The binder, an antibody Fv, covers a varied surface on a DUF4873 domain-containing protein from Streptomycetaceae. An acidic loop and short helix lie beside strands bearing two arginines and a loop that presents a phenylalanine.

Target sequence: MGTSSYEGPAMVLAGGLEIRVHAELTAETPRHGQTGWRGTLQAEEAGEDFESMHESHSGRLRLYDGREGAFTVTRAVQGFGRTTLRITGSGSIPF

Starting heavy and light chains: VH: EVQLVQSGAEVKKPGASVKVSCKASGYSFTIYNMYWVRQAPGQGLEWIGEIDPEEGETNFNEKFKSRATLTVDTSTSTAYLELSSLRSEDTAVYYCARRGFYGYWGQGTLVTVSS VL: DIQMTQSPSSLSASVGDRVTITCKASQNISKSLAWFQQKPGKAPKGLIRSASYLESGVPSRFSGSGSGTDFTLTISSLQPEDFATYYCQQLYYPPYTFGQGTKVEIK

The predicted pose of the binder on its target:
Amino acid sequence: MGTSSYEGPAMVLAGGLEIRVHAELTAETPRHGQTGWRGTLQAEEAGEDFESMHESHSGRLRLYDGREGAFTVTRAVQGFGRTTLRITGSGSIPF
Amino acid sequence: EVQLVQSGAEVKKPGASVKVSCKASGYSFTIYNMYWVRQAPGQGLEWIGEIDPEEGETNFNEKFKSRATLTVDTSTSTAYLELSSLRSEDTAVYYCARRGFYGYWGQGTLVTVSS
Amino acid sequence: DIQMTQSPSSLSASVGDRVTITCKASQNISKSLAWFQQKPGKAPKGLIRSASYLESGVPSRFSGSGSGTDFTLTISSLQPEDFATYYCQQLYYPPYTFGQGTKVEIK
């Protein structure tokens, strides 16, 4: 099993909001072929919508080609007017 | 609900050390940095430093860097501030606070330094 | 370090008044500013994050505005429970400094 990745534009879908992010995602191939995915999301600019999105600590991520995956937030880092979320997929790999 | 519960008041002599605990509940402990703030009697708020509870990385206000130590115990969801070489001007209420979107604060721990 | 200067240091007001408190940063902090309320003997309570985002459970009479260096907290109709000290804090770059506080007292 190889590792696949995605780097590029994506949309966070949470609570009826759509928020543009830069996503850096990696597929993980844990034991027994059961795969997961994780990565980071960073808003192009710090906005109220992005800040509100991570209150739920979960959402859906739509990639530039329309594929979607569900995720949960595992880490939130803030500084320099920006927020970076570290996420783990909570279902199928969308890339 | 998010709660940050701190250890009880301390009375110390100059030159001693104090260790204040902050037990978190109601959220996944490692998502947010924990930071520490103090408030001397009748004064404003002063930021001491912060700790990344997942990686253990810390960042300090330079004023405190030589005397302050921040640690966590993820198995108990507890953060600690240790301040050494205490002086009378360290008399203050010490707060833990979760860095994040909600600004959750502990109830405060009074540390009194007197001879 | 980023200096945060609040104005006024104190004010006296009556129930029902519109109260405005300002906070000025010594450099551009984008919208990385929070407002807190503190009552005597209590821990600070978060009111507003990211300059204008009202924290959950905070009454709608509170609002925040600003970006860059100049920020404002407004209480549209002051209530008895609003008499407290208010602090701003920049969360842009460490150390994450506070303003000196604004005490709102009953007239």

Residues are numbered sequentially along each chain, and those not labelled heavy or light belong to the target. Nothing here is measured in a laboratory: the structures are computed, and each outcome reflects how a predicted interface scores.

At the start, heavy N33 and heavy D52 engage R75, heavy E54 pairs with R86, and light Y92 and light Y93 rest against F80.

The first design combines heavy S28I and heavy I31V, both in CDR-H1, and scores above the starting sequence. Heavy V31 keeps the isoleucine's packing against H57, T74 and R75 and its backbone hydrogen bonds to R75 and A76, and now packs against A76 too. The shorter side chain may fit more snugly against the strand. Heavy position 28 makes no consistent contact before or after, but neither edit can be credited alone. Both are carried forward in the working design.

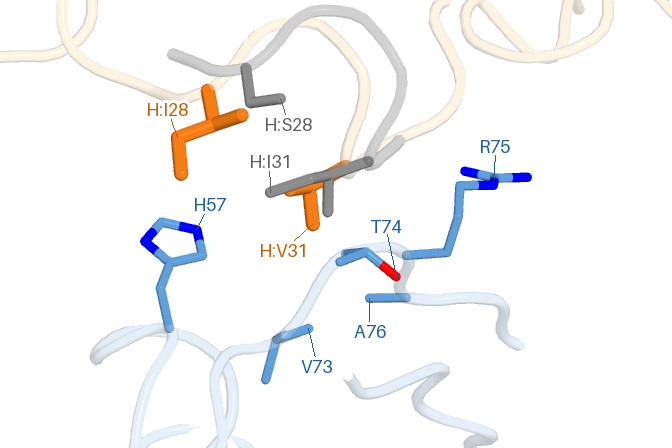
Heavy I31V and S28I near H57, T74, R75 and A76, with old side chains gray, new ones orange and target residues blue. Throughout, dashed lines are the polar contacts of just the one model drawn; the text counts only contacts that most of the models share.

Heavy Y102Q, in CDR-H3, scores about level with the working design. The tyrosine, which began with a hydrogen bond to E55, by now only grazes it, and glutamine does the same. The ring seems to add little, and the edit is not adopted.

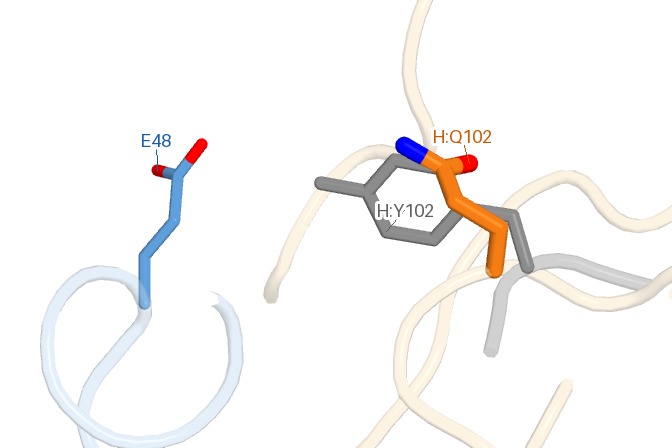
Heavy Y102Q with target E48.

Pairing light Y53D in CDR-L2 with light Y93W in CDR-L3 gives a design that scores far below the working design. The tyrosines lie against G47 and E48 and against F80, respectively, and the variant cannot be placed reliably on the target. Aspartate may be repelled by the acidic loop, or tryptophan may be too bulky beside F80.

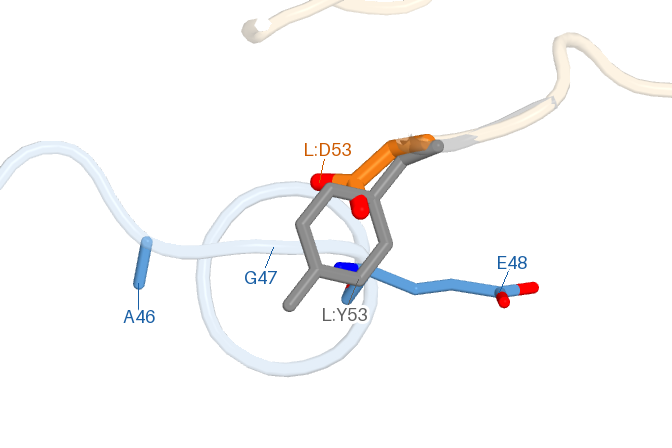
Light Y53D overlaid on the earlier pose, near A46, G47 and E48.

With heavy N33E and light Y92M, the score falls far below that of the working design. Heavy N33, in CDR-H1, hydrogen-bonds to R75, while light Y92, in CDR-L3, packs against F80 and G81 and makes a backbone hydrogen bond with F80. No dependable arrangement emerges for the variant. Glutamate might seem a natural partner for arginine, but it could crowd a site that heavy D52 already serves. Losing the tyrosine ring could equally be responsible.

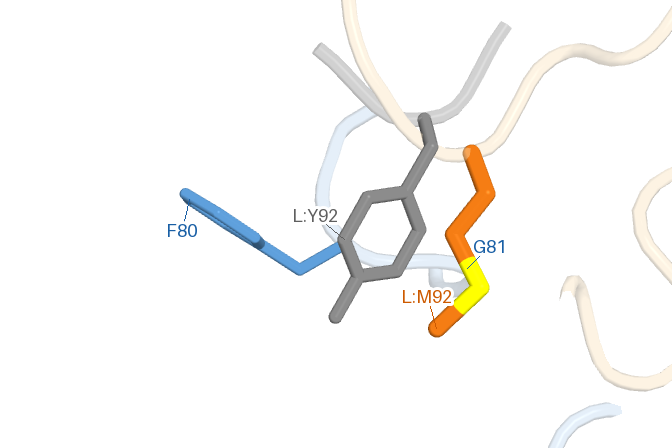
Light Y92M beside F80 and G81.

Light R49L, a framework edit, scores far below the working design. The arginine lies against E51 in the target's helix and forms a salt bridge with it. Leucine has neither the reach nor the charge to do so, which may explain why the prediction no longer settles on a binding mode.

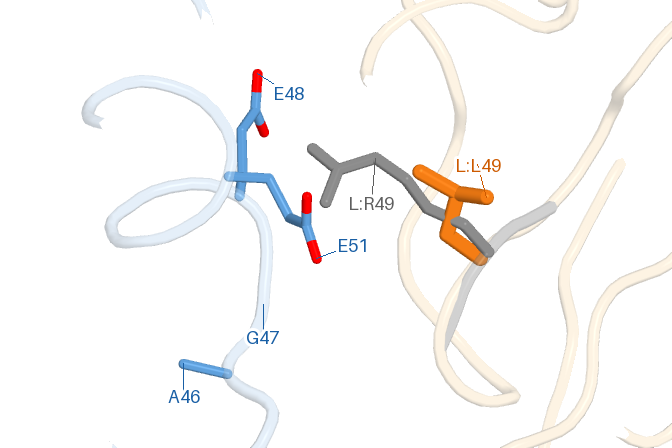
Light R49L overlaid on the earlier pose, near E48 and E51.

The design carrying light S32N and light Y92K also lands far below the working design. Light S32, in CDR-L1, hydrogen-bonds to E45. Asparagine can donate such a bond but needs more room, and lysine replaces the ring against F80 and G81 with a flexible, charged chain. The variant's placement is too uncertain to show which matters.

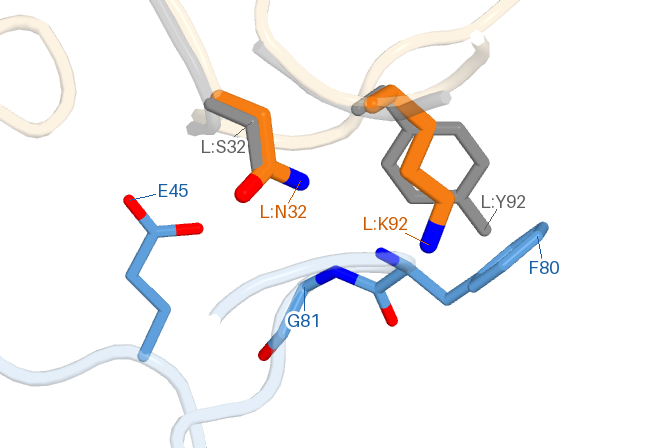
Light Y92K and S32N overlaid on the earlier pose, with E45, F80 and G81.

Light S32Y on its own scores far below the working design. Tyrosine retains a hydroxyl, but holds it much farther from the backbone than the serine that bonds to E45. No reliable complex is predicted. Together with the asparagine design, this suggests a site with room for only a small side chain.

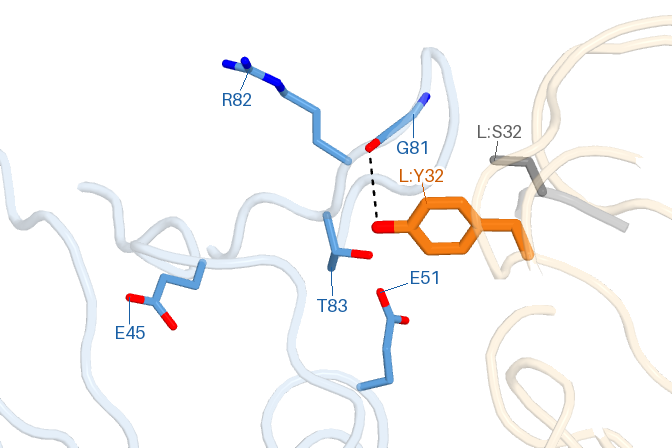
Light S32Y with E45, E51, G81, R82 and T83.

Light R49H puts the score far below the working design's and leaves the docking unresolved. Histidine is polar, but it is shorter than arginine and mostly uncharged at neutral pH. The histidine and leucine results both point to a need for a long, positive side chain opposite E51.

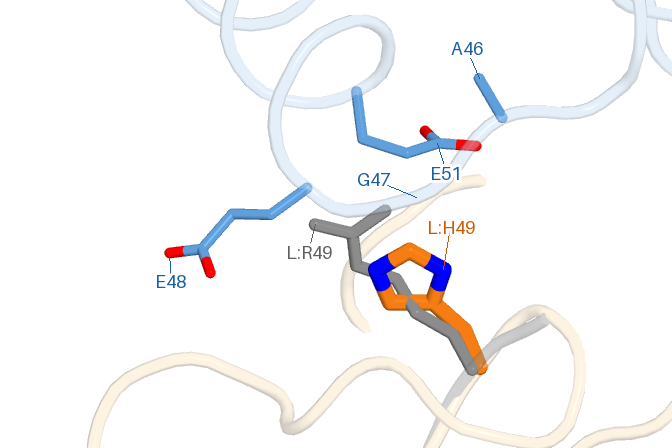
Light R49H overlaid on the earlier pose, near E48 and E51.

Heavy P53V with light Y92V scores far below the working design, without a trustworthy placement. The proline has no regular target contact, though it may shape CDR-H2 between heavy D52 and heavy E54. Valine at light 92 offers F80 and G81 much less surface than tyrosine. Either edit could account for the drop.

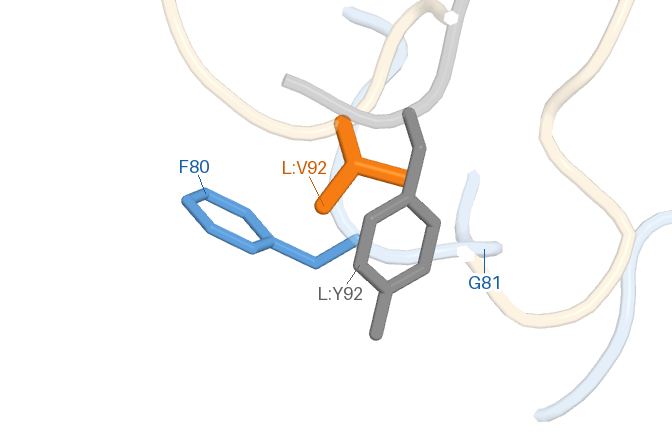
Light Y92V beside F80 and G81.

Light L91I, in CDR-L3, scores below the working design. Leucine just brushes G79, whereas isoleucine has no lasting contact, and a new hydrogen bond from heavy Y32 to E55 does not compensate. So small a contact change explains little. Branching nearer the backbone may disturb the loop that faces F80.

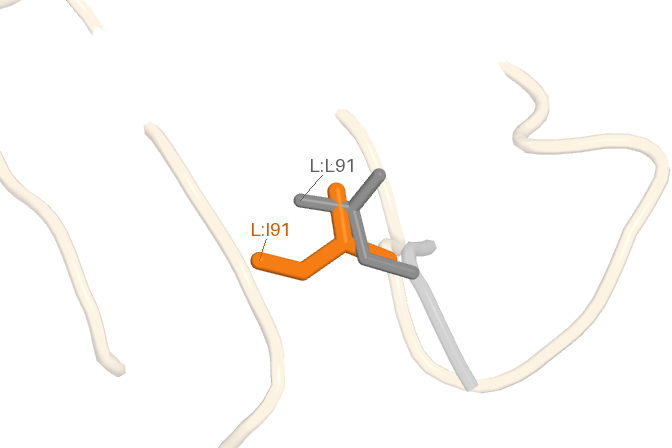
Light L91I, with no target residue close enough to draw.

Combining heavy P53N with light L91I likewise scores below the working design. The light contact with G79 again disappears, and neither proline nor asparagine at heavy 53 engages the target steadily. Since light L91I lowers the score by itself, it may account for this result too.

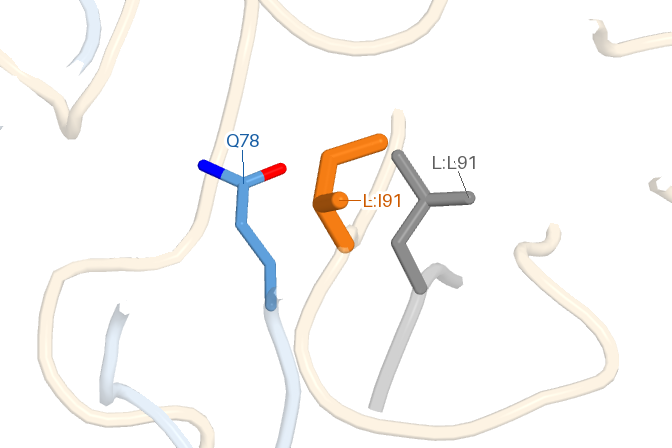
Light L91I with target Q78.

Heavy G100L, in CDR-H3, scores above the working design. Glycine has glancing contacts with E55 and Q78, leucine has equally faint ones with A76 and Q78, and heavy R99 stops packing against Q78. These contacts do not explain the gain, although leucine may fill space near the strand or restrain a flexible loop. The edit joins the working design.

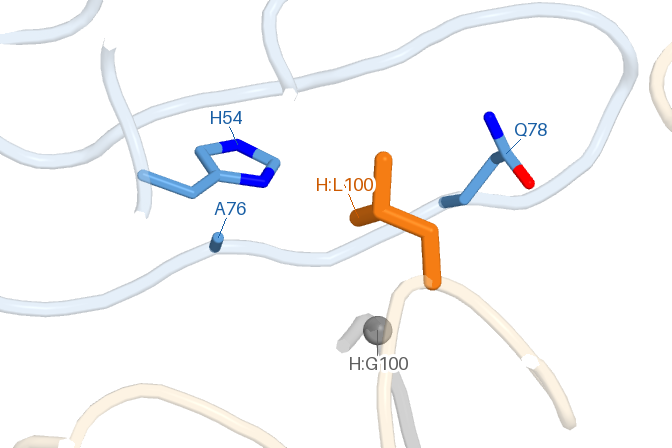
Heavy G100L near H54, A76 and Q78.

Light Y53K together with light Y92L scores below this updated working design, in which light Y53 packs against D49 and hydrogen-bonds to it. Lysine instead reaches the backbone of A46 and lies against G47, forming no salt bridge despite the nearby acids. Light L92 keeps the backbone bond and packing with F80 but loses G81. Reduced coverage of that loop is a plausible cost, though the two edits cannot be separated.

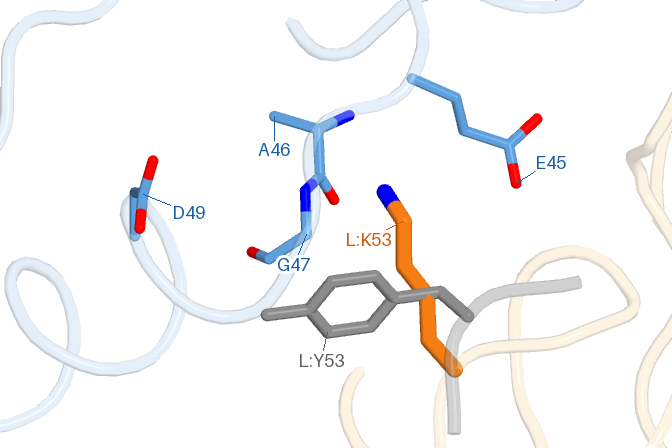
Light Y53K with E45, A46, G47 and D49.

Light Y96R, in CDR-L3, scores far below the working design. The tyrosine only skims Q78, so direct contact hardly explains why the variant has no well-defined position on the target. This residue commonly sits where the heavy and light chains meet, and a charge there could unsettle their loops.

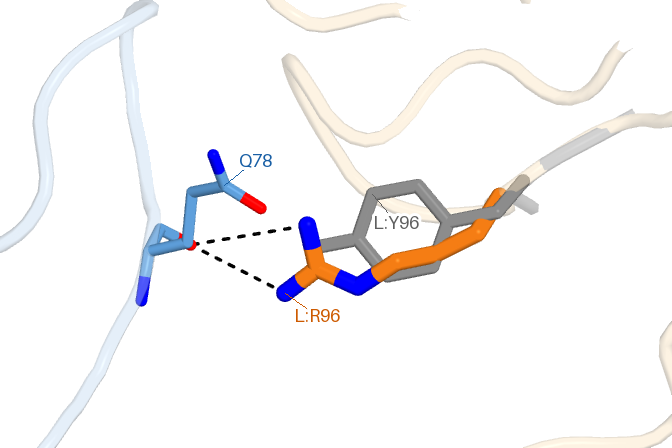
Light Y96R with target Q78.

Light Y53T scores roughly even with the working design and is not kept. Threonine gives up the packing and hydrogen bond with D49 and finds no steady replacement, while heavy R99 regains its packing against Q78. The tyrosine therefore appears dispensable. That suggests the earlier designs altering it suffered from the added charges or from their accompanying edits.

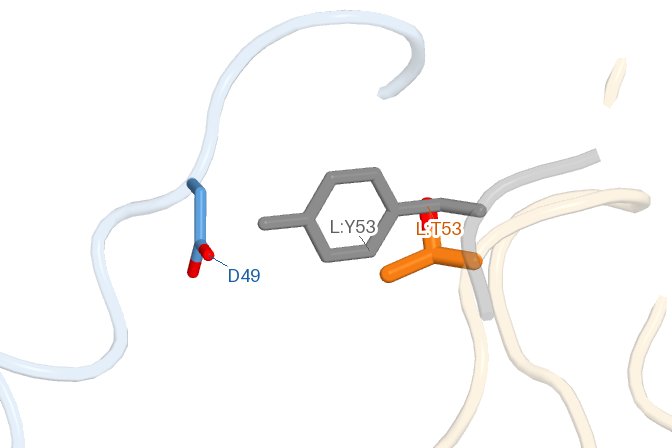
Light Y53T with target D49.

The best design overall carries heavy S28I, I31V and G100L, with the light chain unchanged. It scores far above the start, and its predicted interface, in which heavy I28 now packs against H57, is moderately confident.

Final sequences: VH: EVQLVQSGAEVKKPGASVKVSCKASGYIFTVYNMYWVRQAPGQGLEWIGEIDPEEGETNFNEKFKSRATLTVDTSTSTAYLELSSLRSEDTAVYYCARRLFYGYWGQGTLVTVSS VL: DIQMTQSPSSLSASVGDRVTITCKASQNISKSLAWFQQKPGKAPKGLIRSASYLESGVPSRFSGSGSGTDFTLTISSLQPEDFATYYCQQLYYPPYTFGQGTKVEIK

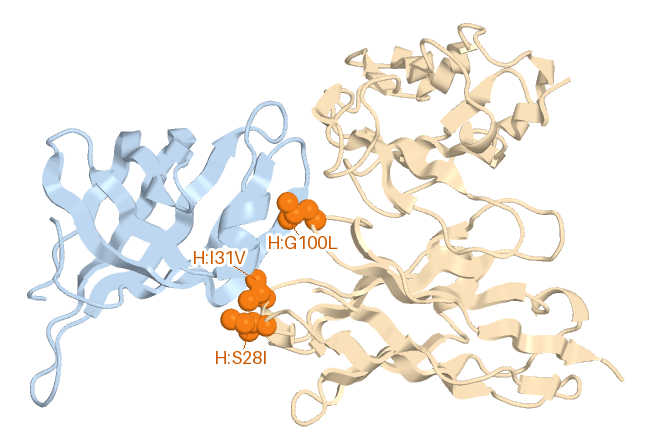
The final complex, with the target pale blue, the binder pale orange and the changed side chains as orange spheres.

Against this target, the predictions favor a long, positive side chain at light 49 for E51 and D49, and a small hydrogen-bond donor at light 32 for E45. They favor keeping light Y92 and light Y93 against F80, although neither is edited alone, supported by light L91 and light Y96. Along the strands, the modelled interface rests on the backbone bonds of heavy 31, on heavy N33 and heavy D52 at R75, and on heavy E54 at R86. Aliphatic side chains are favored at heavy 100 and, as a pair, at heavy 28 and 31, while heavy 102 and light 53 each tolerate a smaller, neutral polar residue. The edits to avoid, by these predictions, are removing the arginine at light 49, enlarging light 32, placing isoleucine at light 91 and putting a positive charge at light 96.